# A nanobody against a plant ACB domain-containing protein

The target is an ACB domain-containing protein from Embryophyta.

Target sequence: MGLQEDFEDHAEKAKTLPENTSNESKLILYGLYKQATVGDVNTSRPGIFNQRDRAKWDAWKAVEGKSKEEAMSDYITKVKQLQEEAAAAGAS

Starting nanobody, numbered sequentially along the chain: QVQLQESGGGLEQPGGSLRLSCATSGVFPFIHTMGWYRQAPGKQRELVATFDHVIFEDYADFVEGRFTISRDNAKNTVYLQMNGLRPEDTAVYYCHAVTSRRGSTRGYDYWGQGTQVTVSS

Here is the predicted structure of the unmutated complex.
Amino acid sequence: MGLQEDFEDHAEKAKTLPENTSNESKLILYGLYKQATVGDVNTSRPGIFNQRDRAKWDAWKAVEGKSKEEAMSDYITKVKQLQEEAAAAGAS
Amino acid sequence: QVQLQESGGGLEQPGGSLRLSCATSGVFPFIHTMGWYRQAPGKQRELVATFDHVIFEDYADFVEGRFTISRDNAKNTVYLQMNGLRPEDTAVYYCHAVTSRRGSTRGYDYWGQGTQVTVSS
């Protein structure tokens, strides 16, 4: 099956990542998801009083320039990495 | 067609707790954002808490750690545990979902009918 379906499958799998998955990792996934579904960041950076919105914007900005296909592939890779880390933590 | 139904609202005292649930029904495309908004009389609808673009837990600043969003992925259900309730939390609380069909880039918003939360001394 195609890259789009693989991406969608791994987005479903991301829902099962442990609650203690780092906020940094969640923001990386957020940014890649936005790049994969919308494309390059198309808004101005939120003001300093909106720190949550700034963090999300920065995560999206960090992947600016990736094609939607590259972002999907990178999202899939990141989800697999986090799943492997979660499995290793439970096994140790 | 996705349908959303909130429950768990009611009347509570300051400092009290409520747990909201959002049940889903119908055929589910992919749900990539789901959570809670609220609207008090005379105010604009505002974010309370969501699972934003799948995994990112997004809380409004006014929550101040008092509310916790959770979900049951098998049922596509989200919950809002509301502790430390204050009179200013009085509002209609709406469940919200952003979905797309598999293989499509087009997203769709769905809103529930809302559940009233009233906090009075």
């Amino acid at each position: 099956m195609g890259l789009q379906e693989d991406f969608e499958d791994h987005a479903e799998k991301a829902k099962t990542l442990p609650e203690n998955t780092s906020n940094e990792s969640k923001l990386i996934l957020y940014g890649l998801y936005k790049q994969a579904t919308v494309g390059d960041v198309n808004t101005s950076r939120p003001g300093i009083f909106n720190q949550r919105d700034r963090a999300k914007w920065d995560a999206w900005k960090a992947v600016e320039g990736k094609s939607k296909e590259e972002a999907m592939s990178d999202y899939i890779t990141k989800v697999k990495q986090l799943q492997e880390e979660a499995a290793a933590a439970g096994a140790s | 067609q996705v349908q959303l139904q909130e429950s768990g609202g009611g009347l509570e005292q300051p400092g009290g707790s409520l747990r909201l649930s959002c049940a889903t029904s119908g055929v589910f495309p992919f749900i990539h954002t789901m959570g809670w908004y609220r609207q008090a009389p005379g105010k604009q609808r505002e974010l309370v808490a969501t699972f934003d673009h799948v995994i990112f837990e997004d809380y409004a600043d006014f929550v101040e750690g008092r509310f916790t969003i959770s979900r049951d992925n098998a049922k596509n259900t989200v919950y809002l545990q509301m502790n430390g309730l204050r009179p200013e939390d009085t509002a209609v609380y709406y469940c919200h979902a952003v979905t797309s069909r598999r293989g499509s880039t087009r997203g769709y918003d769905y809103w529930g009918q809302g559940t009233q939360v009233t906090v009075s001394s």

All structures and effects on binding here are computed predictions, presumably reasonable but not measured.

## CDR1 and CDR2 against the target helices

The first mutant carries p.Phe30Ile in CDR1, where the phenylalanine rests against target Ala11, Glu12 and Tyr33. Predicted affinity falls, so the starting nanobody remains the working design. Ile30 packs only against target Glu8, suggesting that a smaller, branched side chain cannot cover the ring's patch.

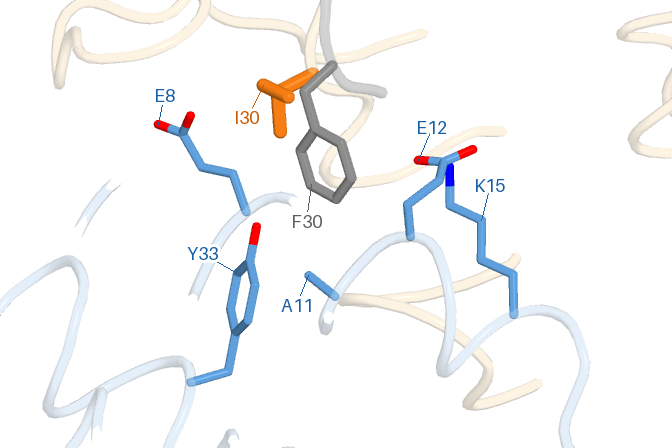
The p.Phe30Ile swap (old side chain gray, new orange) beside target Glu8, Ala11, Glu12, Lys15 and Tyr33 (blue). Dashes in these pictures mark polar contacts in a single prediction; the text follows the consensus of the predictions, so the two can differ.

Next, p.Thr33Ser alters a CDR1 residue without steady contact, and p.Asp52Glu lengthens a CDR2 acid paired with target Lys56. Modelled engagement wanes, and both swaps are dropped. Glu52 keeps that salt bridge, adds one to target Lys34 and meets target Tyr30, but binder His53, Val54 and Ile55 lose packing. The longer acid may unsettle its neighbours.

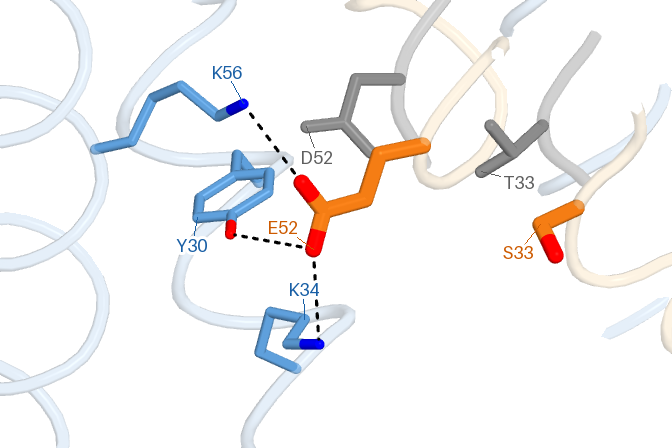
The p.Asp52Glu and p.Thr33Ser swaps with target Tyr30, Lys34 and Lys56.

Another mutant combines p.Ile31Tyr, p.His53Tyr, p.Val54Glu and p.Ile55Glu. Ile31's backbone bonds to target Lys15, and His53 lies against target Tyr30, Tyr33 and Lys34. Val54 touches target Ala11, Lys15 and Tyr33, and Ile55 target Leu17, Lys26 and Leu29. The set likely disfavors complex formation strongly, and no reliable binding mode emerges. Burying acids against largely nonpolar surface is a plausible cost.

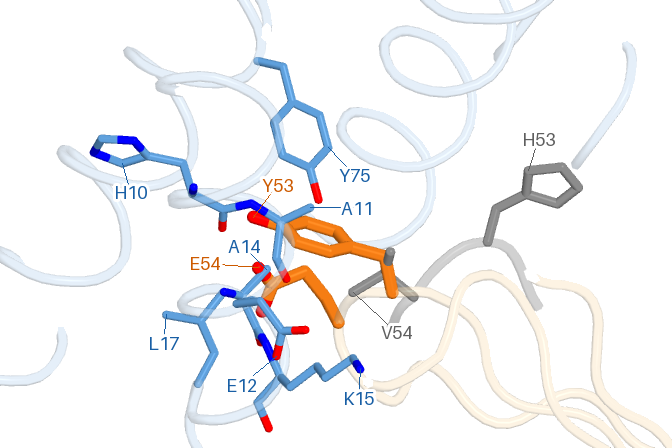
The p.Val54Glu and p.His53Tyr swaps, overlaid on the working design's pose, near target Ala11, Ala14 and Lys15.

The pair p.Phe30Thr and p.Asp58Pro removes the CDR1 ring and a CDR2 acid bridging target Arg52 and Lys56. The binder is expected to show a large loss in affinity, and its placement becomes uncertain. Lost packing, lost charge pairing and proline's rigid backbone could all contribute.

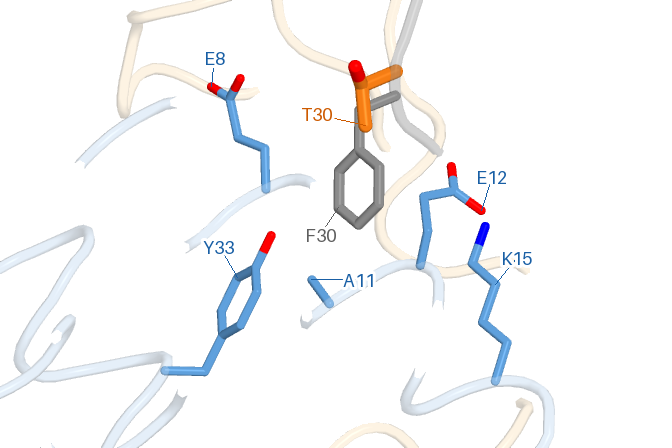
The p.Phe30Thr swap, overlaid on the working design's pose, near target Ala11, Glu12 and Tyr33.

The swaps p.His32Val, p.Phe56Tyr, p.Arg101Tyr and p.Gly103Leu span all three loops. His32 touches target Tyr33, and Phe56 target Leu27 and Lys56. Arg101 grazes target Glu8, to which Gly103's backbone bonds. The affinity forecast is a steep decline from the working design. With no dependable model of the complex, the cause cannot be traced.

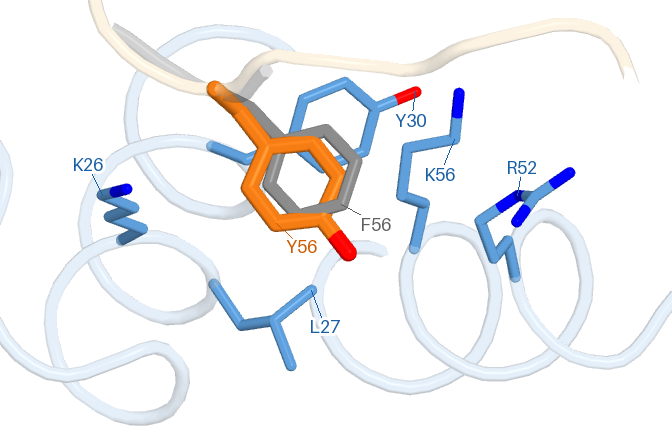
The p.Phe56Tyr swap among target Lys26, Leu27, Tyr30, Arg52 and Lys56.

With p.Ile31Gln, p.Asp52Ile, p.Ile55Gln and p.Asp58Trp, the isoleucines beside target Lys15 and Leu29 turn polar, while the acids facing target Lys56 turn hydrophobic. The modelled interface is plausibly far less stable, and its geometry is unresolved. These swaps probably mismatch both the oily and the basic patches.

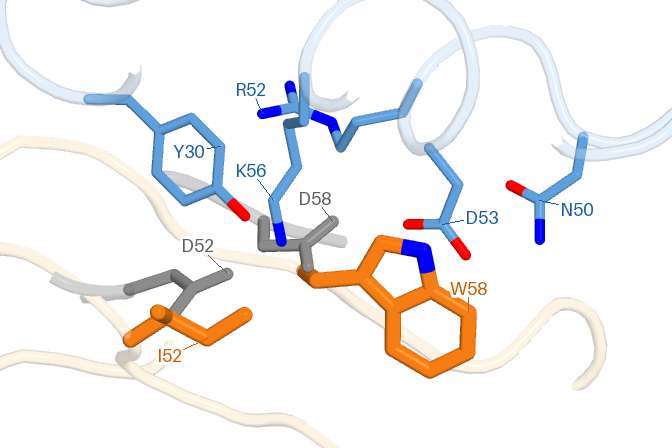
The p.Asp58Trp and p.Asp52Ile swaps near target Tyr30, Arg52, Asp53 and Lys56.

## CDR3 and the acidic patch

The single swap p.Arg102Tyr replaces a CDR3 arginine that forms salt bridges with target Glu8 and Asp9. Predicted affinity falls sharply, leaving no trustworthy pose. Tyrosine can pack and hydrogen-bond, but apparently cannot make up for the positive charge.

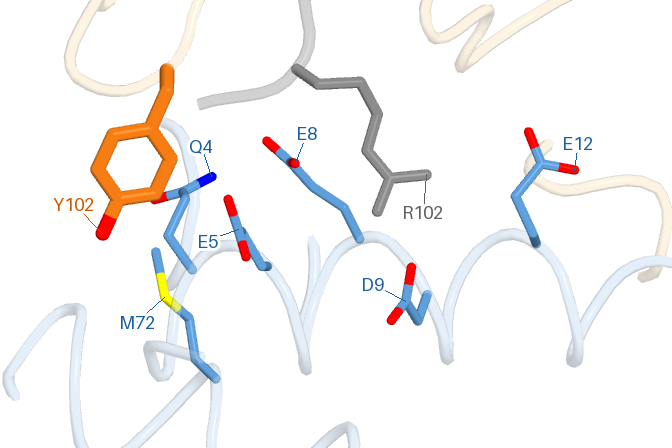
The p.Arg102Tyr swap, overlaid on the working design's pose, near target Glu5, Glu8, Asp9 and Glu12.

The same arginine also packs along target Glu8, and p.Arg102Leu puts a purely aliphatic side chain there. Computed engagement wanes drastically, and the binder has no settled position. Nonpolar bulk alone seems insufficient on this acidic surface.

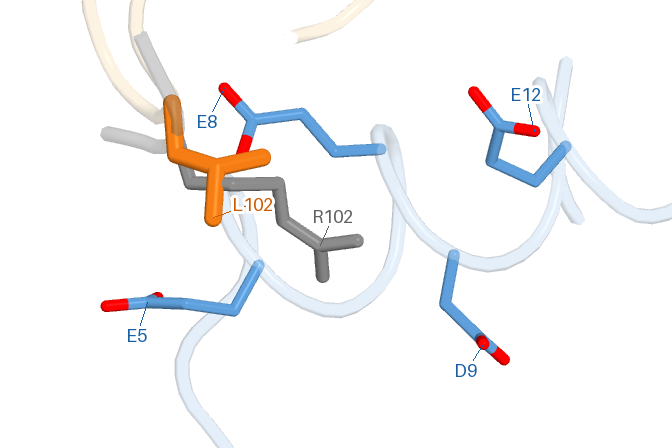
The p.Arg102Leu swap beside target Glu5, Glu8, Asp9 and Glu12.

The charge-preserving p.Arg102Lys comes with p.Phe30Asn and p.His32Trp, both at residues touching target Tyr33, and p.Ile55Phe, beside target Leu17 and Leu29. Together they likely disfavor complex formation heavily. No credible pose results, and the accompanying swaps leave open whether lysine could replace arginine.

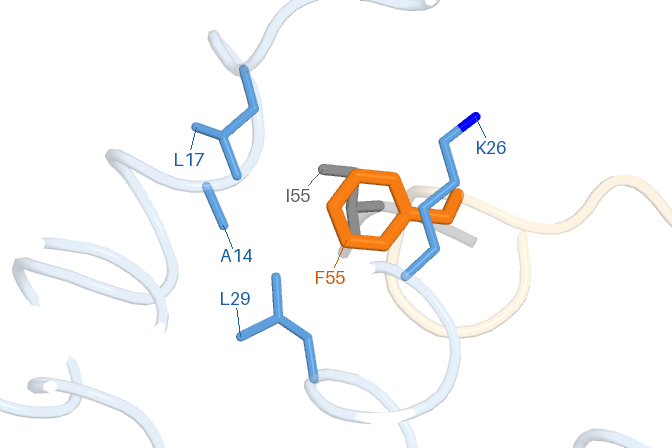
The p.Ile55Phe swap among target Ala14, Leu17, Lys26 and Leu29.

## CDR2 and the basic residues

In CDR2, p.Val54Thr, p.Glu57Ile, p.Asp58Tyr and p.Tyr59Trp arrive together. Val54 packs by target Ala11, Glu57 pairs with target Lys26, and both Asp58 and Tyr59's backbone hold target Arg52. The binder is predicted to lose much affinity and cannot be placed with confidence. Removing acids from a basic surface may be partly responsible.

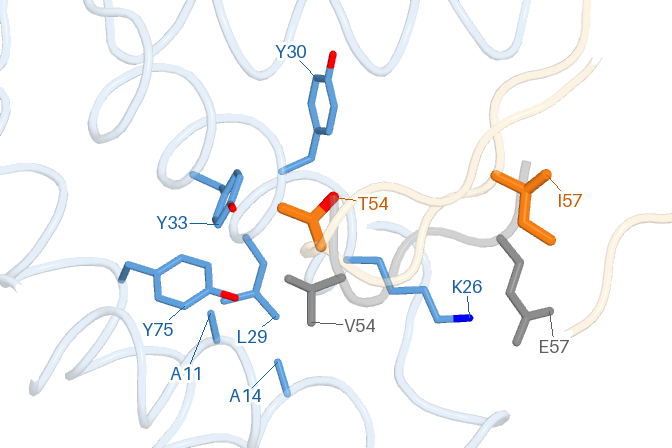
The p.Val54Thr and p.Glu57Ile swaps near target Ala11, Lys26, Leu29 and Tyr33.

The swaps p.Phe30Val and p.Phe56Lys remove the rings lying against target Ala11 and Leu27, respectively. The forecast is a severe decline in affinity, with no well-defined complex. Valine may be too short, and the new lysine may be repelled by target Lys56.

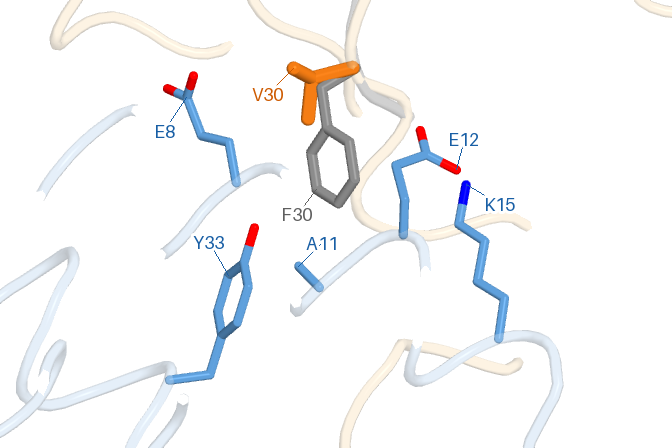
The p.Phe30Val swap, overlaid on the working design's pose, near target Ala11, Glu12 and Tyr33.

On its own, p.Glu57Gly deletes the side chain paired with target Lys26. The predicted interface is plausibly less stable. Gly57 only brushes target Arg52, and binder Val54 and Ile55 lose some packing, so added flexibility may compound the missing salt bridge.

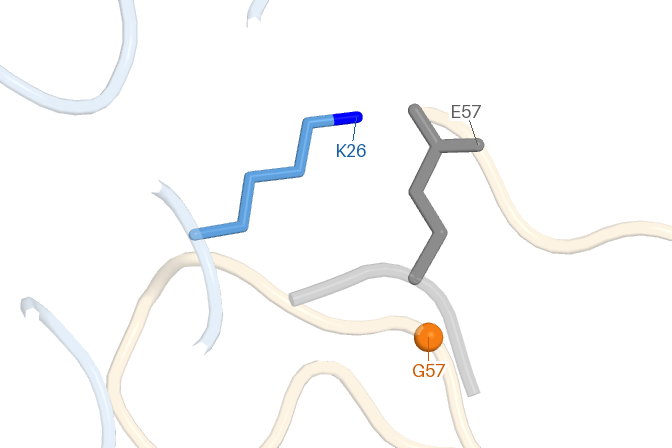
The p.Glu57Gly swap beside target Lys26.

Still on the starting sequence, p.Phe56Leu trades the ring against target Leu27 and Lys56 for a smaller hydrophobic group. Predicted affinity rises, and this mutant becomes the working design. Leu56 keeps those partners and adds target Lys26 and Tyr30, while binder Phe30 and framework Arg71 gain contacts with target Lys15. Leucine probably fits this space more snugly.

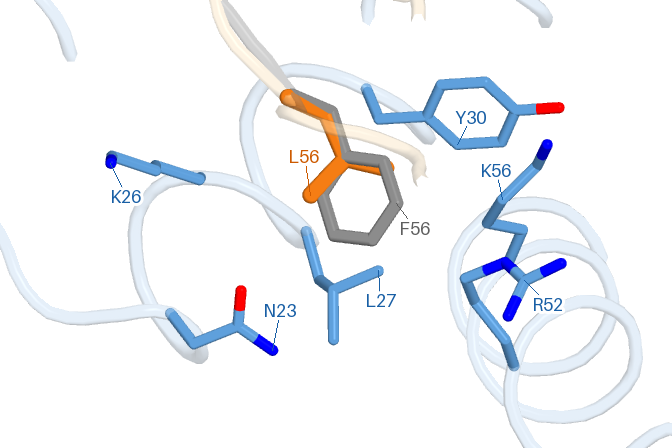
The p.Phe56Leu swap among target Lys26, Leu27, Tyr30 and Lys56.

## The central patch and surrounding loops

The pair p.His53Phe and p.Val54Gly changes adjacent residues that share target Tyr33, with the valine also covering target Ala11, Ala14 and Lys15. It likely disfavors complex formation greatly and is discarded. No convincing pose remains; glycine may leave a gap, or the larger ring may crowd the site.

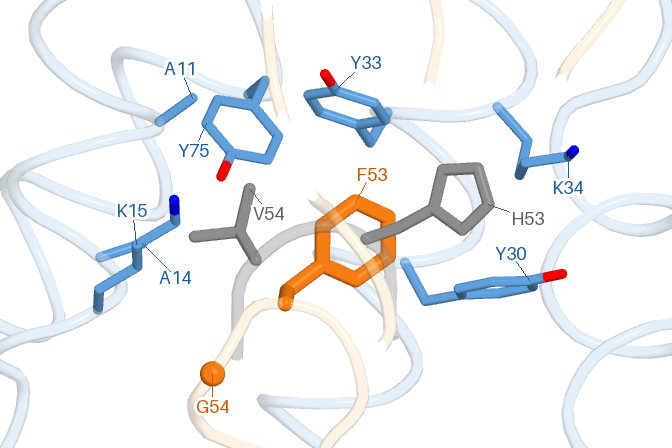
The p.His53Phe and p.Val54Gly swaps near target Ala11, Lys15, Tyr30 and Tyr33.

In CDR1, p.Pro29Phe and p.Met34Gln replace residues with no lasting target contact. The binder is expected to gain affinity over the working design, and both swaps are kept. Neither new residue holds the target. Binder Asp52 gains packing against target Tyr30, while Val54 loses target Lys15 and Gly103 its bond to target Glu8. These contacts do not explain the gain.

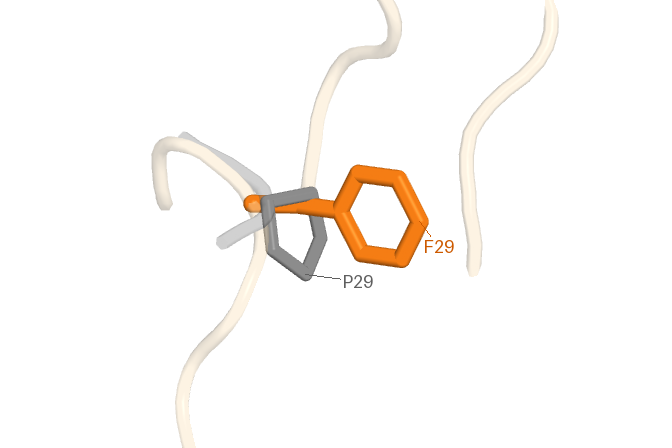
The p.Pro29Phe swap, with no target residue close enough to draw.

The next mutant joins p.Phe28Ser and p.Ser104Arg, at positions without steady contact, to p.His53Ala and p.Glu57Ile. His53 touches target Tyr30, Tyr33 and Lys34, and Glu57 pairs with target Lys26. The affinity forecast is an improvement, and all four swaps enter the working design.

The binder shifts on the target. Ala53 retains the tyrosines, Ile57's backbone bonds to target Arg52, and Arg104 skims target Gln4 and Glu8. Binder His32 gains a hydrogen bond to target Tyr33, Ile31 loses its bond to target Lys15, and Phe30 trades target Lys15 and Tyr33 for Glu8. A smaller residue 53 may allow this reseating, though no swap can be credited alone.

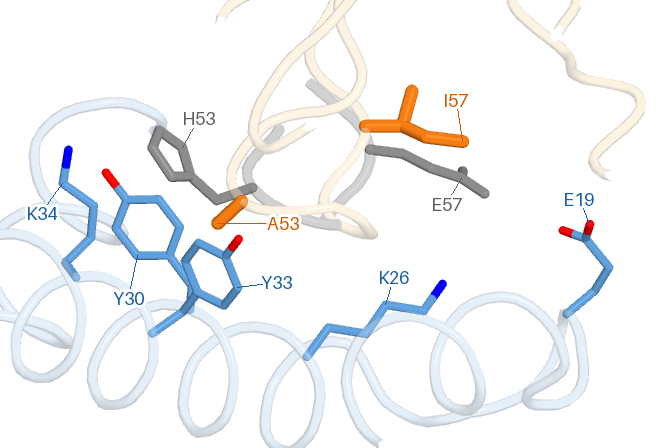
The p.His53Ala and p.Glu57Ile swaps near target Lys26, Tyr30, Tyr33 and Lys34.

On this background, p.Ile31Trp enlarges a residue now without steady contact, and p.Val54Gly removes packing against target Ala11, Lys15 and Tyr33. The modelled interface is plausibly much less stable. Both new residues make only glancing contact, and framework Asn73 loses target Lys15. Tryptophan apparently cannot compensate for the missing valine.

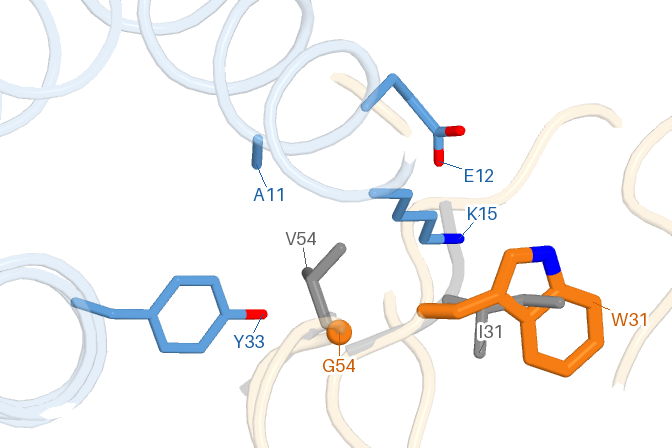
The p.Val54Gly and p.Ile31Trp swaps beside target Ala11, Glu12, Lys15 and Tyr33.

Made alone, p.Val54Gly strips away the same packing. Predicted affinity falls, though less steeply. Gly54 scarcely reaches target Lys15, and binder Leu56 and Ile57 lose hold of target Arg52. Valine thus seems to brace CDR2, and the tryptophan probably added a penalty of its own.

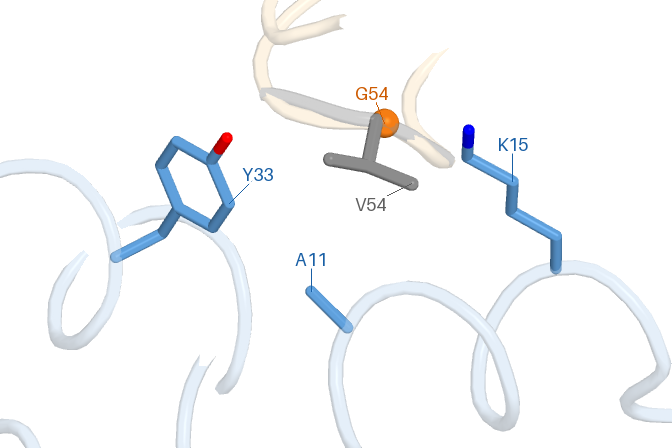
The p.Val54Gly swap beside target Ala11, Lys15 and Tyr33.

A further mutant carries p.Phe30Tyr, p.Asp58Glu, p.Gly103Gln and p.Arg104Met. Phe30 covers target Glu8, Ala11 and Glu12, and Asp58 bridges target Arg52 and Lys56. Gly103's backbone again bonds to target Glu8, which Arg104 grazes. Computed engagement wanes markedly, so the working design stands. Tyr30 of the binder lacks the contact with target Glu12, but Glu58 keeps the bridges, Gln103 keeps the bond and adds target Glu5, and Met104 stays marginal. These modest changes explain little, though losing positive charge near the acidic patch may matter.

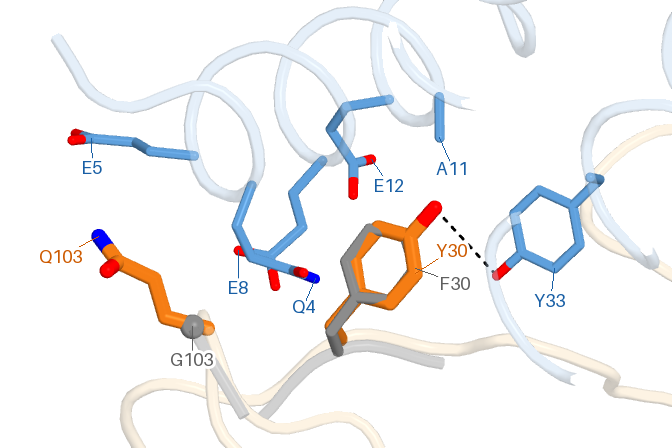
The p.Phe30Tyr and p.Gly103Gln swaps near target Glu5, Glu8, Ala11 and Glu12.

## The whole interface

The best design carries p.Phe28Ser, p.Pro29Phe, p.Met34Gln, p.His53Ala, p.Phe56Leu, p.Glu57Ile and p.Ser104Arg. It is predicted to bind far better than the starting nanobody, through a confidently modelled interface.

Final sequence: QVQLQESGGGLEQPGGSLRLSCATSGVSFFIHTQGWYRQAPGKQRELVATFDAVILIDYADFVEGRFTISRDNAKNTVYLQMNGLRPEDTAVYYCHAVTSRRGRTRGYDYWGQGTQVTVSS

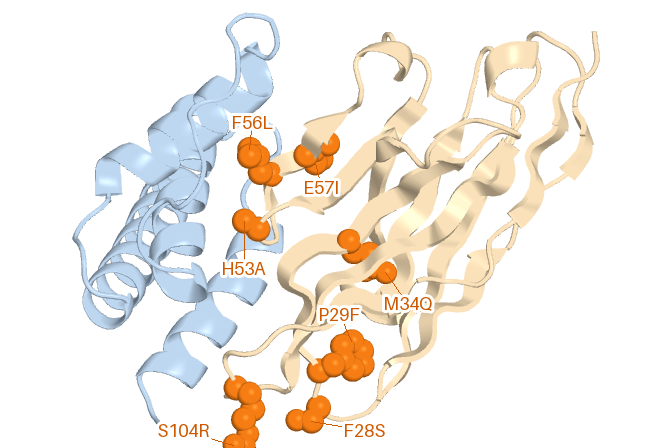
The final complex, with the target pale blue, the binder pale orange and side chains that differ from the start as orange spheres.

The predictions favor a compact hydrophobic centre in CDR2: Ala53 against target Tyr30 and Tyr33, Val54 against target Ala11, Lys15 and Tyr33, Ile55 against target Ala14 and Leu29, and Leu56 against target Tyr30, Arg52 and Lys56. In CDR1, they favor Phe30 over target Ala11, with His32 bonding to target Tyr33. Complementary charges flank this centre: binder Asp52 and Asp58 face the basic patch around target Lys56, and binder Arg102 faces target Glu8 and Asp9.

Single swaps support Phe30, Val54, Leu56 and Arg102 most directly; the other preferences rest on contacts and combined swaps. The predictions discourage glycine at binder positions 54 or 57, an uncharged residue at 102, and combinations that make the hydrophobic centre polar or remove the aspartates.